Target: ABC transporter, from unclassified Lysobacter (the sequence may be one domain of it): MITLRTLGMMAAALMVSACGILPAKQDITLYDLPTNVTPDASWSHTDAQITVRRPSGLGLIDSSRILVRPTPNELQVYAGAAWVDSAPEVIQSAVVQLLEDSDATRTTLRRGGGVKGEFELLMDIRHFEADYSGASTPTVVVEISAKLVNNAARGVVENRVFRATAPAAGTDVAQVVAAFDRALSKASFDIAGWTLQNAR
Starting antibody, HC (heavy chain) then LC (light chain), each numbered sequentially: VH: EVQLQESGPGLVKPGGSLSLSCAASGFTFSDYYMSWVRQTPERGLEWVAYIENSGGTYYAPSTVKGRFTVSRDNAKNTLYLQMNSLTSEDTAVYYCAASYPFKPGLLRYWGQGTLVTVSS VL: DIQMTQSPASLSASVGDRVTITCRASENIDNDLAWYQQKPGKSPKLLVYNADMRLEGVPSRFSGSGSGTDFSLTISSLQPEDFATYYCQHSKSVPPTFGSGTKLEIK

Modelled complex:
């Protein structure tokens, strides 16, 4: 038999639990990756129009969750943290921004749009995660399979896997996000240069 | 056009000191990591030190004794290397070089080099 | 420190020849490998980064390959201007270190 005092304690416990689990959305920190990368002055210039397609990713990669691999067999997410957009869109924006900031100003770029360019850059995200690999602090791994497609003439022009890593200064989410910024900066620089070199 | 120019050649006696400078132009100096690299016929290319755009410094083990100090002046677009307690093993051509922060070891731009001779 | 073992130390070849220079890292450096060309009296010049990415203006006869610990630079048809010393260098960690160089000489 539940007494009125026991019922009140259970209701208070539920209220405390509800307040303690009140939407994590109110406590979620949103992170952006500015990827302030300077284009290389020697990168190729092209009159070709280049469309950057929204990258593909399986499972949790195609989300706004910040991924962590505490052990080789576990893939988890950081609590209380998310990207401002989904990871594919964050990556797409980094590559688009860099191509636009280069001297290839005649390049047509789109984010998720319908307009076809002469070339399309297709990206498949293999890894976008903080990876501990038995260490006390994680290393961020960005691994992207890229294909450049010529829509008018030839199908796939080139393909290549880009892998970039950056160690985090510690285990705090902000420190890990700083490492994501460095790794994505490295990967996006390499993808942009490769794209311009081959979009001819 | 990116240009890096080291100070002119130096001749110094063993135990002496020399300060090198590198003037940079054609890029936003404060956005780059800067390095010193030296070269001899016997040892080839050897990374000496680099300095982050924010001032953090890193030295090769060969400088572990604290003889060399790298610094930069972003307002003057100039990189410096202070070399103290020099020995004949420090005789080399010294280059300055620039890297992107996200690729700190990649030596994208090089100066022409300056000869430092340490002899009696 | 990561050690870079480069071979051969010197190589004689004729214009039109195909040559390959190798570089081995003492531990995994992923693709953080660069190749530099140096002509006598000049500073090194970056040719290839990320193991196989040519800088704009580098002739297509230069081709880098490899990942992990084993890397190579191939020149598919030597030209007179290619006779120089070539260095590999890792940028995986601090300190970045160089191979001992390969002097490519005209036969």
């Amino acid at each position: 038999m539940i007494t009125l005092r026991t019922l009140g304690m259970m209701a208070a416990a539920l209220m405390v639990s509800a307040c303690g689990i009140l939407p994590a959305k109110q406590d979620i920190t949103l992170y952006d990756l500015p990827t302030n990368v300077t284009p290389d002055a020697s990168w190729s210039h092209t009159d070709a129009q280049i469309t950057v397609r929204r990258p593909s990713g399986l499972g949790l990669i195609d989300s706004s969750r910040i991924l962590v691999r505490p052990t080789p067999n576990e893939l988890q997410v950081y609590a209380g943290a998310a990207w401002v957009d989904s990871a594919p869109e964050v990556i797409q924006s980094a590559v688009v921004q860099l191509l636009e900031d280069s001297d290839a100003t005649r390049t047509t770029l789109r984010r998720g749009g319908g307009v076809k360019g002469e070339f399309e850059l297709l990206m498949d995200i293999r890894h976008f995660e903080a990876d501990y690999s038995g260490a006390s602090t994680p290393t961020v791994v960005v691994e992207i399979s890229a294909k450049l497609v010529n829509n008018a003439a030839r199908g796939v022009v080139e393909n290549r896997v880009f892998r970039a890593t950056a160690p985090a200064a510690g285990t705090d989410v902000a420190q890990v996000v700083a490492a994501f910024d460095r790794a994505l900066s490295k990967a996006s620089f390499d993808i942009a240069g490769w794209t311009l070199q081959n979009a001819r | 056009e990116v240009q890096l120019q080291e100070s002119g050649p130096g001749l110094v006696k063993p135990g002496g000191s020399l300060s090198l400078s590198c003037a940079a132009s054609g890029f936003t100096f404060s956005d780059y990591y800067m390095s010193w690299v030296r070269q001899t016929p016997e040892r080839g290319l050897e990374w000496v030190a680099y300095i982050e755009n924010s001032g953090g410094t890193y030295y090769a083990p060969s400088t572990v004794k604290g003889r060399f100090t790298v610094s930069r002046d972003n307002a003057k677009n100039t990189l410096y290397l202070q070399m103290n307690s020099l020995t004949s093993e420090d005789t080399a051509v010294y280059y300055c070089a620039a890297s992107y922060p996200f690729k700190p070891g990649l030596l994208r731009y090089w100066g022409q080099g300056t000869l430092v001779t340490v002899s009696s | 420190d990561i050690q870079m073992t480069q071979s051969p130390a010197s190589l004689s070849a004729s214009v039109g020849d195909r040559v390959t220079i190798t570089c081995r890292a003492s531990e995994n450096i992923d693709n953080d490998l660069a190749w530099y060309q140096q002509k006598p009296g000049k500073s090194p010049k970056l040719l290839v980064y990320n193991a196989d990415m040519r800088l704009e203006g580098v002739p297509s006869r230069f081709s880098g390959s490899g990942s992990g610990t084993d890397f190579s630079l191939t020149i598919s048809s030597l030209q007179p201007e290619d006779f120089a010393t070539y260095y590999c260098q890792h940028s995986k960690s601090v300190p970045p270190t160089f191979g001992s160089g390969t002097k490519l000489e005209i036969k």
The structures and the verdicts on binding given here all come from computation; none was measured.

In trial 1, made on the starting design as the first reference, the form carrying HC Y100→E in CDR-H3 with LC N50→H and LC R54→Q in CDR-L2 was predicted to perform far worse against the target. In the reference, HC Y100 lay against the target's T38, D40 and F189 and hydrogen-bonded to D40. LC N50 hydrogen-bonded to D190 and, through its backbone, to R160, while the backbone of LC R54 bonded to Q197. The new complex could not be modelled reliably, so no replacement contacts can be described. One likely contributor is charge: glutamate would have set a negative group beside the target's acidic D40. The reference stood.

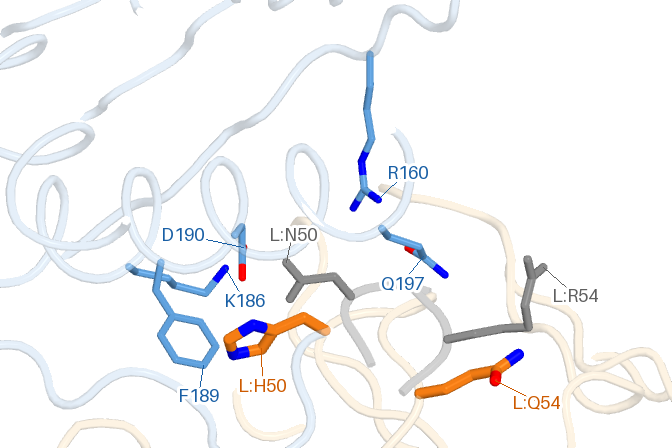
LC N50→H and R54→Q, with the old side chains in gray, the new ones in orange and the target's R160, K186, F189, D190 and Q197 in blue. In every panel, a dashed line is a polar contact in that particular model; a bond that most other predictions lack is treated as absent in the text.

Trial 2 made a single replacement in CDR-H3. Incorporating HC K103→H was predicted to boost affinity by a large margin. HC K103 had rested on the target's K186 and F189 and formed a salt bridge with D190; H103 kept only the contact with K186. The gain therefore came despite fewer listed contacts. Perhaps histidine, usually less positively charged than lysine, sat more comfortably beside the target's basic K186. With nothing else changed, the predicted gain belongs to this replacement, and the H103 design became the reference.

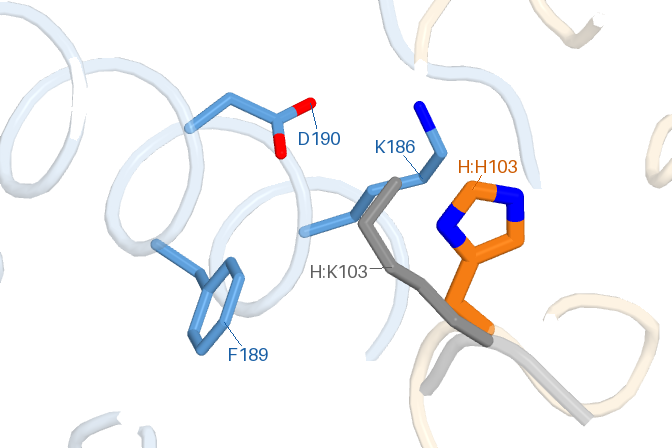
HC K103→H beside the target's K186, F189 and D190.

Trial 3 turned to two other positions in CDR-H3, so let us talk about HC Y100→G with HC F102→Y: together they were predicted to hurt binding to the target severely. HC Y100 had touched F189 and hydrogen-bonded to D40, whereas G100 held no lasting contact. Y102 preserved F102's packing against V37, S185, K186 and F189, and its side chain added a hydrogen bond to the backbone of T38. The binding pose shifted, however, and the salt bridges from LC D30 to R163 and from LC D32 to K186 disappeared. Glycine has no side chain with which to replace tyrosine's contacts, which probably contributed. The reference was unchanged.

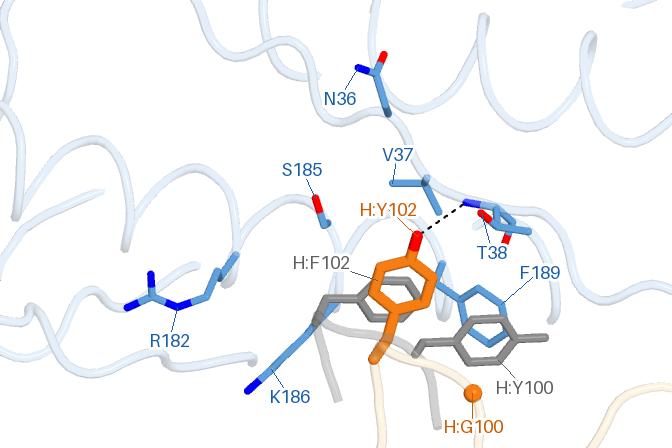
HC Y100→G and F102→Y near the target's N36, V37, T38, R182, S185, K186 and F189.

In trial 4, with LC D32→E in CDR-L1, L55→H in CDR-L2 and K92→T in CDR-L3 in place, the target was predicted to be engaged far worse than by the reference. LC D32 had paired with the target's K186, and LC K92 had hydrogen-bonded to T165; LC L55 had only grazed S42. No dependable pose emerged, so the fate of each contact is unknown. Threonine is much shorter than lysine and may not have reached T165, but the trial cannot separate the three effects. The reference stayed in place.

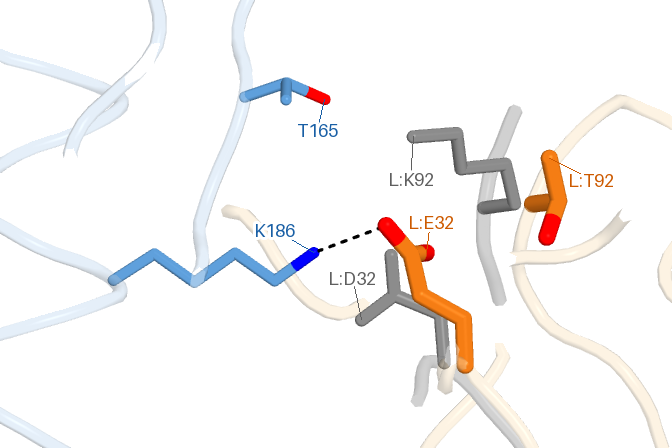
LC D32→E and K92→T beside the target's T165 and K186.

Trial 5 kept one of those changes in new company. Binding after LC D32→E, D52→N and M53→L was predicted to be weaker than the reference's. E32 retained the salt bridge with the target's K186. N52, in CDR-L2, exchanged D52's salt bridge with R160 for a hydrogen bond, and its backbone gained one to Q197. L53 still lay against W194 but lost M53's contact with R160. HC H103 gained contacts with F189 and D190, yet the prediction still fell. The weaker hold on R160, once its charge partner was gone, may be part of the reason. The reference was retained.

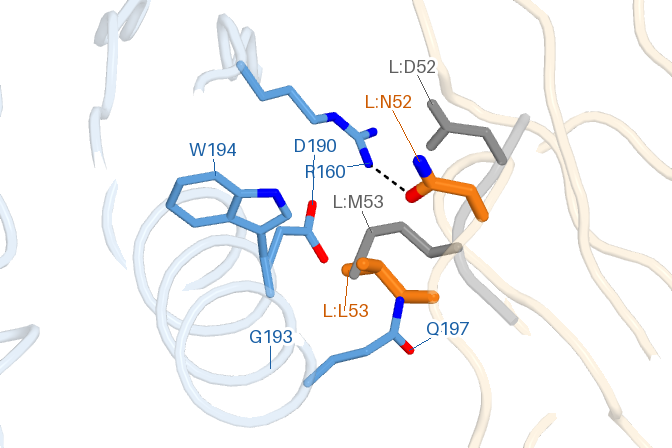
LC D52→N and M53→L near the target's R160, D190, G193, W194 and Q197.

In trial 6, the binder carrying HC F102→A and LC N50→S was computationally predicted to bind favorably compared with the reference. A102 was left touching only S185 and F189, without F102's contacts to V37 and K186. S50 kept the hydrogen bond to D190 but lost the backbone bond to R160. Elsewhere, HC H103 reached F189 and D190, and LC D30 hydrogen-bonded to T165. These gains may have offset the losses, but trial 5 showed the same H103 contacts in a weaker design, so they do not settle the matter. The pair was carried forward as the new reference.

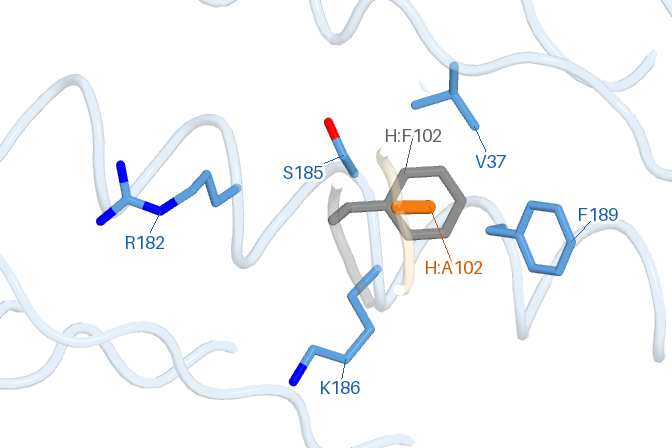
HC F102→A among the target's V37, R182, S185, K186 and F189.

In trial 7, the form with HC Y32→V in CDR-H1, HC A102→P and LC D52→N was predicted to perform far worse than the reference against the target. HC Y32 had made only slight contact with T38, and V32 made none that lasted. P102 touched more of the target than A102, adding V37 and K186. N52 again swapped the salt bridge with R160 for a hydrogen bond, while HC Y100 lost its bond to D40 and LC M53 its contact with R160. Loss of the charge pair at R160 may have contributed, though the contacts do not account for so large a drop. The reference was kept.

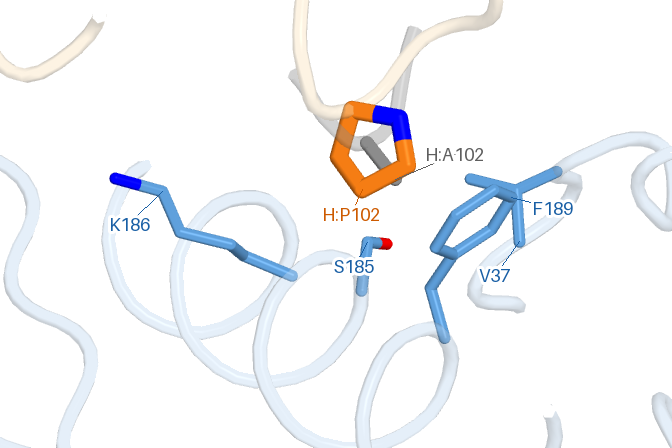
HC A102→P beside the target's V37, S185, K186 and F189.

Trial 8 changed HC alone. Incorporating S54→D in CDR-H2, with Y100→R and A102→F in CDR-H3, was predicted to boost affinity. D54, like S54, had no steady contact with the target. R100 gave up Y100's contacts with D40 and F189, but its side chain hydrogen-bonded to the backbone of T38 and P39 and to T38's side chain. F102 again covered V37, S185, K186 and F189. HC H103 lost its contacts with F189 and D190, while the backbone of LC S50 regained its bond to R160. Arginine's positive, polar side chain plausibly suited this polar edge near acidic D40, though the shares of R100 and F102 cannot be separated. This design became the reference.

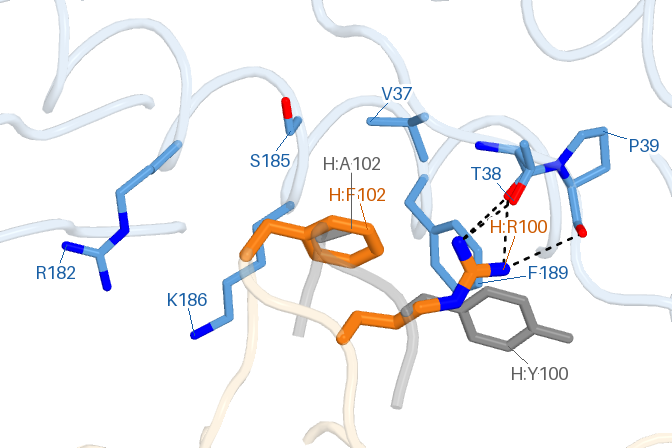
HC Y100→R and A102→F near the target's V37, T38, P39, R182, S185, K186 and F189.

Trial 9 returned to HC 102, so let us talk about HC F102→L with LC R54→L: the pair was predicted to hurt binding to the target badly. L102 still touched S185, K186 and F189 but lost V37. The backbone of L54 kept the hydrogen bond to Q197. HC R100 lost its bond to T38's side chain, and LC E56 lost its bond to S44, although HC H103 regained F189 and D190. Leucine is smaller than phenylalanine and has no aromatic ring, which may explain the narrower contact at 102, but not the full size of the fall. The reference held.

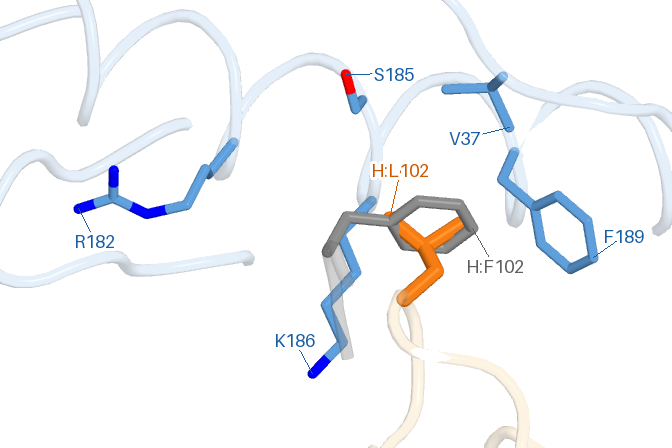
HC F102→L among the target's V37, R182, S185, K186 and F189.

In trial 10, with HC F102→G, LC S50→A and LC M53→I in place, the target was predicted to be engaged far worse than by the reference. At stake were F102's broad packing, S50's bonds to R160 and D190, and M53's contact with G193 and W194. The model gave no trustworthy pose from which to read their replacements. Glycine could not have supplied the bulk of F102, a probable factor, but the three changes remain entangled. The reference stayed as it was.

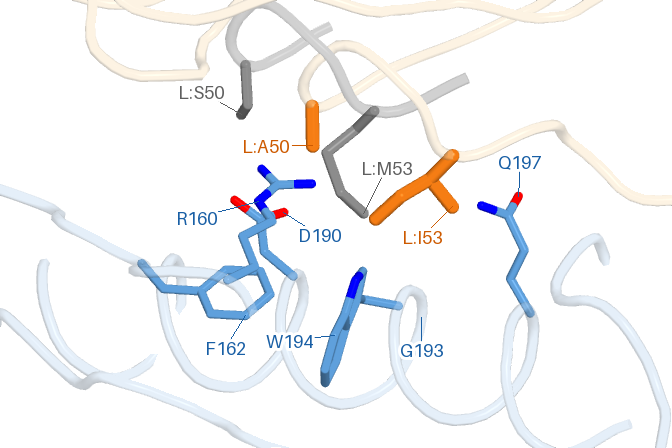
LC S50→A and M53→I near the target's R160, F162, D190, G193, W194 and Q197.

In trial 11, binding after LC N31→D in CDR-L1 and D52→N in CDR-L2 was predicted to be about the same as the reference's. N31 had only brushed R160 and R163, whereas D31 formed a salt bridge with R160. N52 kept a hydrogen bond to R160 in place of D52's salt bridge. LC D30 lost its packing against R163. One acid had in effect taken over from another, which may be why the prediction barely moved. With no clear gain, the reference was not replaced.

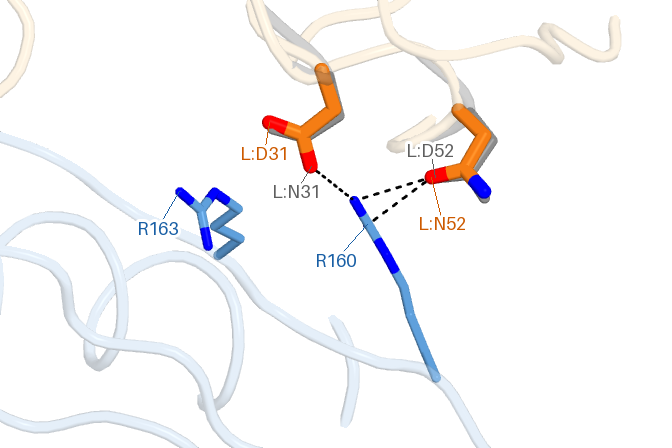
LC N31→D and D52→N around the target's R160 and R163.

In trial 12, the binder carrying HC F102→Y, LC D32→Q and LC R54→Y was computationally predicted to bind very unfavorably compared with the reference. F102's packing, D32's salt bridge with K186 and the backbone bond from R54 to Q197 were all put at risk, and the resulting pose was too uncertain to interpret. Glutamine carries no charge and could not have preserved the salt bridge with K186, a plausible part of the loss. The reference remained.

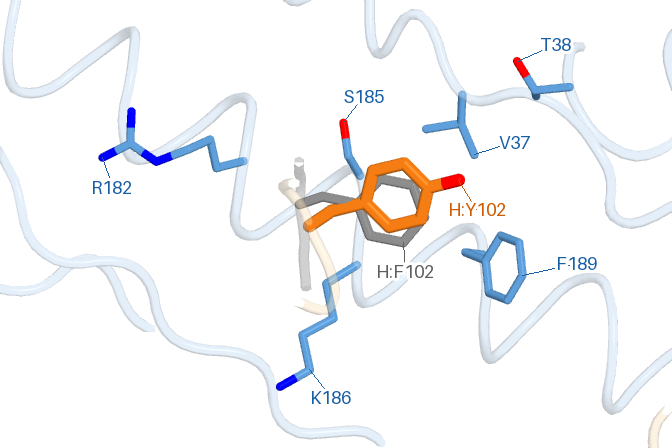
HC F102→Y near the target's V37, T38, R182, S185, K186 and F189.

In trial 13, the form with LC D30→S and R54→S was predicted to perform worse than the reference against the target. D30 had lain against R163 and formed a salt bridge with it; S30 made only marginal contact. S54 likewise lost the backbone hydrogen bond to Q197 and merely skimmed that residue. Serine is short and uncharged, so it could not replace aspartate's pairing with R163, which probably contributed. The reference was unchanged.

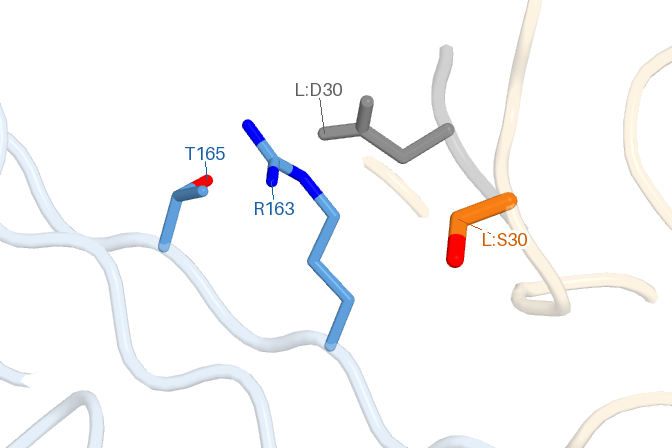
LC D30→S beside the target's R163 and T165.

In trial 14, incorporating HC R108→A and Y109→D in CDR-H3 with LC D30→Y was predicted to reduce affinity sharply. HC R108 had formed a salt bridge with D40, and LC D30 one with R163; HC Y109 had no steady contact. No reliable pose was obtained. Neither alanine nor tyrosine could have maintained the lost charge pair at its position, a likely contributor. The reference from trial 8 therefore stood.

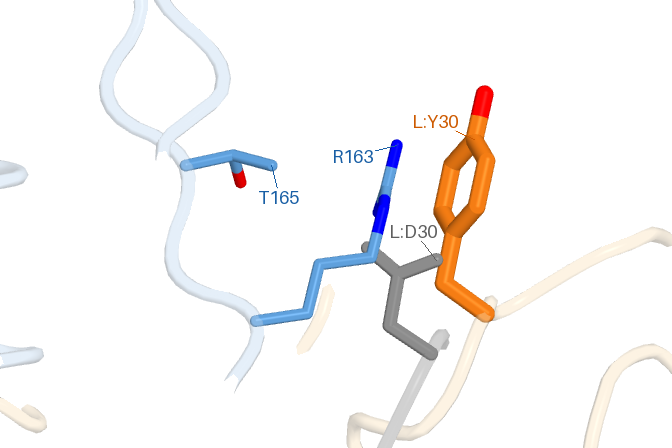
LC D30→Y beside the target's R163 and T165.

The overall best was the trial 8 design, which was predicted to bind far better than the start and differed from it by HC S54→D, Y100→R and K103→H and LC N50→S.
Final design: VH: EVQLQESGPGLVKPGGSLSLSCAASGFTFSDYYMSWVRQTPERGLEWVAYIENDGGTYYAPSTVKGRFTVSRDNAKNTLYLQMNSLTSEDTAVYYCAASRPFHPGLLRYWGQGTLVTVSS VL: DIQMTQSPASLSASVGDRVTITCRASENIDNDLAWYQQKPGKSPKLLVYSADMRLEGVPSRFSGSGSGTDFSLTISSLQPEDFATYYCQHSKSVPPTFGSGTKLEIK

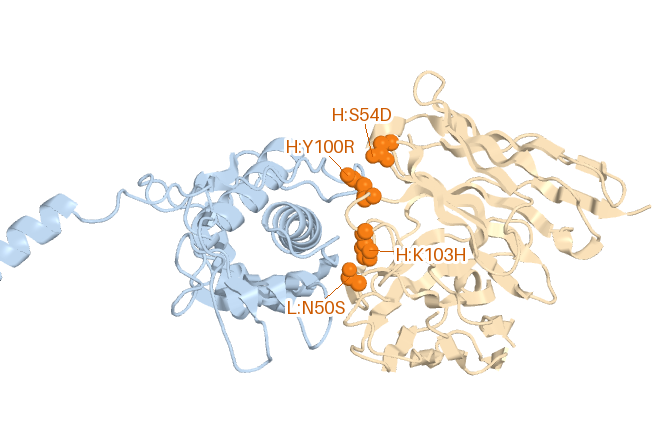
The whole final complex, with the target in pale blue, the binder in pale orange and the side chains that differ from the start as orange spheres.

The predictions favored a binder that matched this target's charges. On LC, acids at 30, 32 and 52 faced the basic R163, K186 and R160. Glutamate at 32 could keep its salt bridge, and the acid facing R160 could apparently move from 52 to 31. On HC, R108 answered acidic D40. At HC 100, arginine appeared in the best design, while glutamate and glycine appeared only in much weaker ones.

At HC 102, the best design used a large aromatic side chain against V37, S185, K186 and F189. Alanine also appeared in an improved design, so bulk was not an absolute need, but glycine, leucine, proline and tyrosine all came in losing combinations. Histidine at HC 103 had the clearest support, having been tested alone. LC S50 offered a small polar group to D190, M53 lay against G193 and W194, and E56 and K92 supplied polar contacts to S42, S44 and T165.

The predictions advise against removing the acids facing R163 and K186, placing an acid at HC 100, or judging a design by its number of contacts. Most replacements were tested together, so these preferences remain provisional.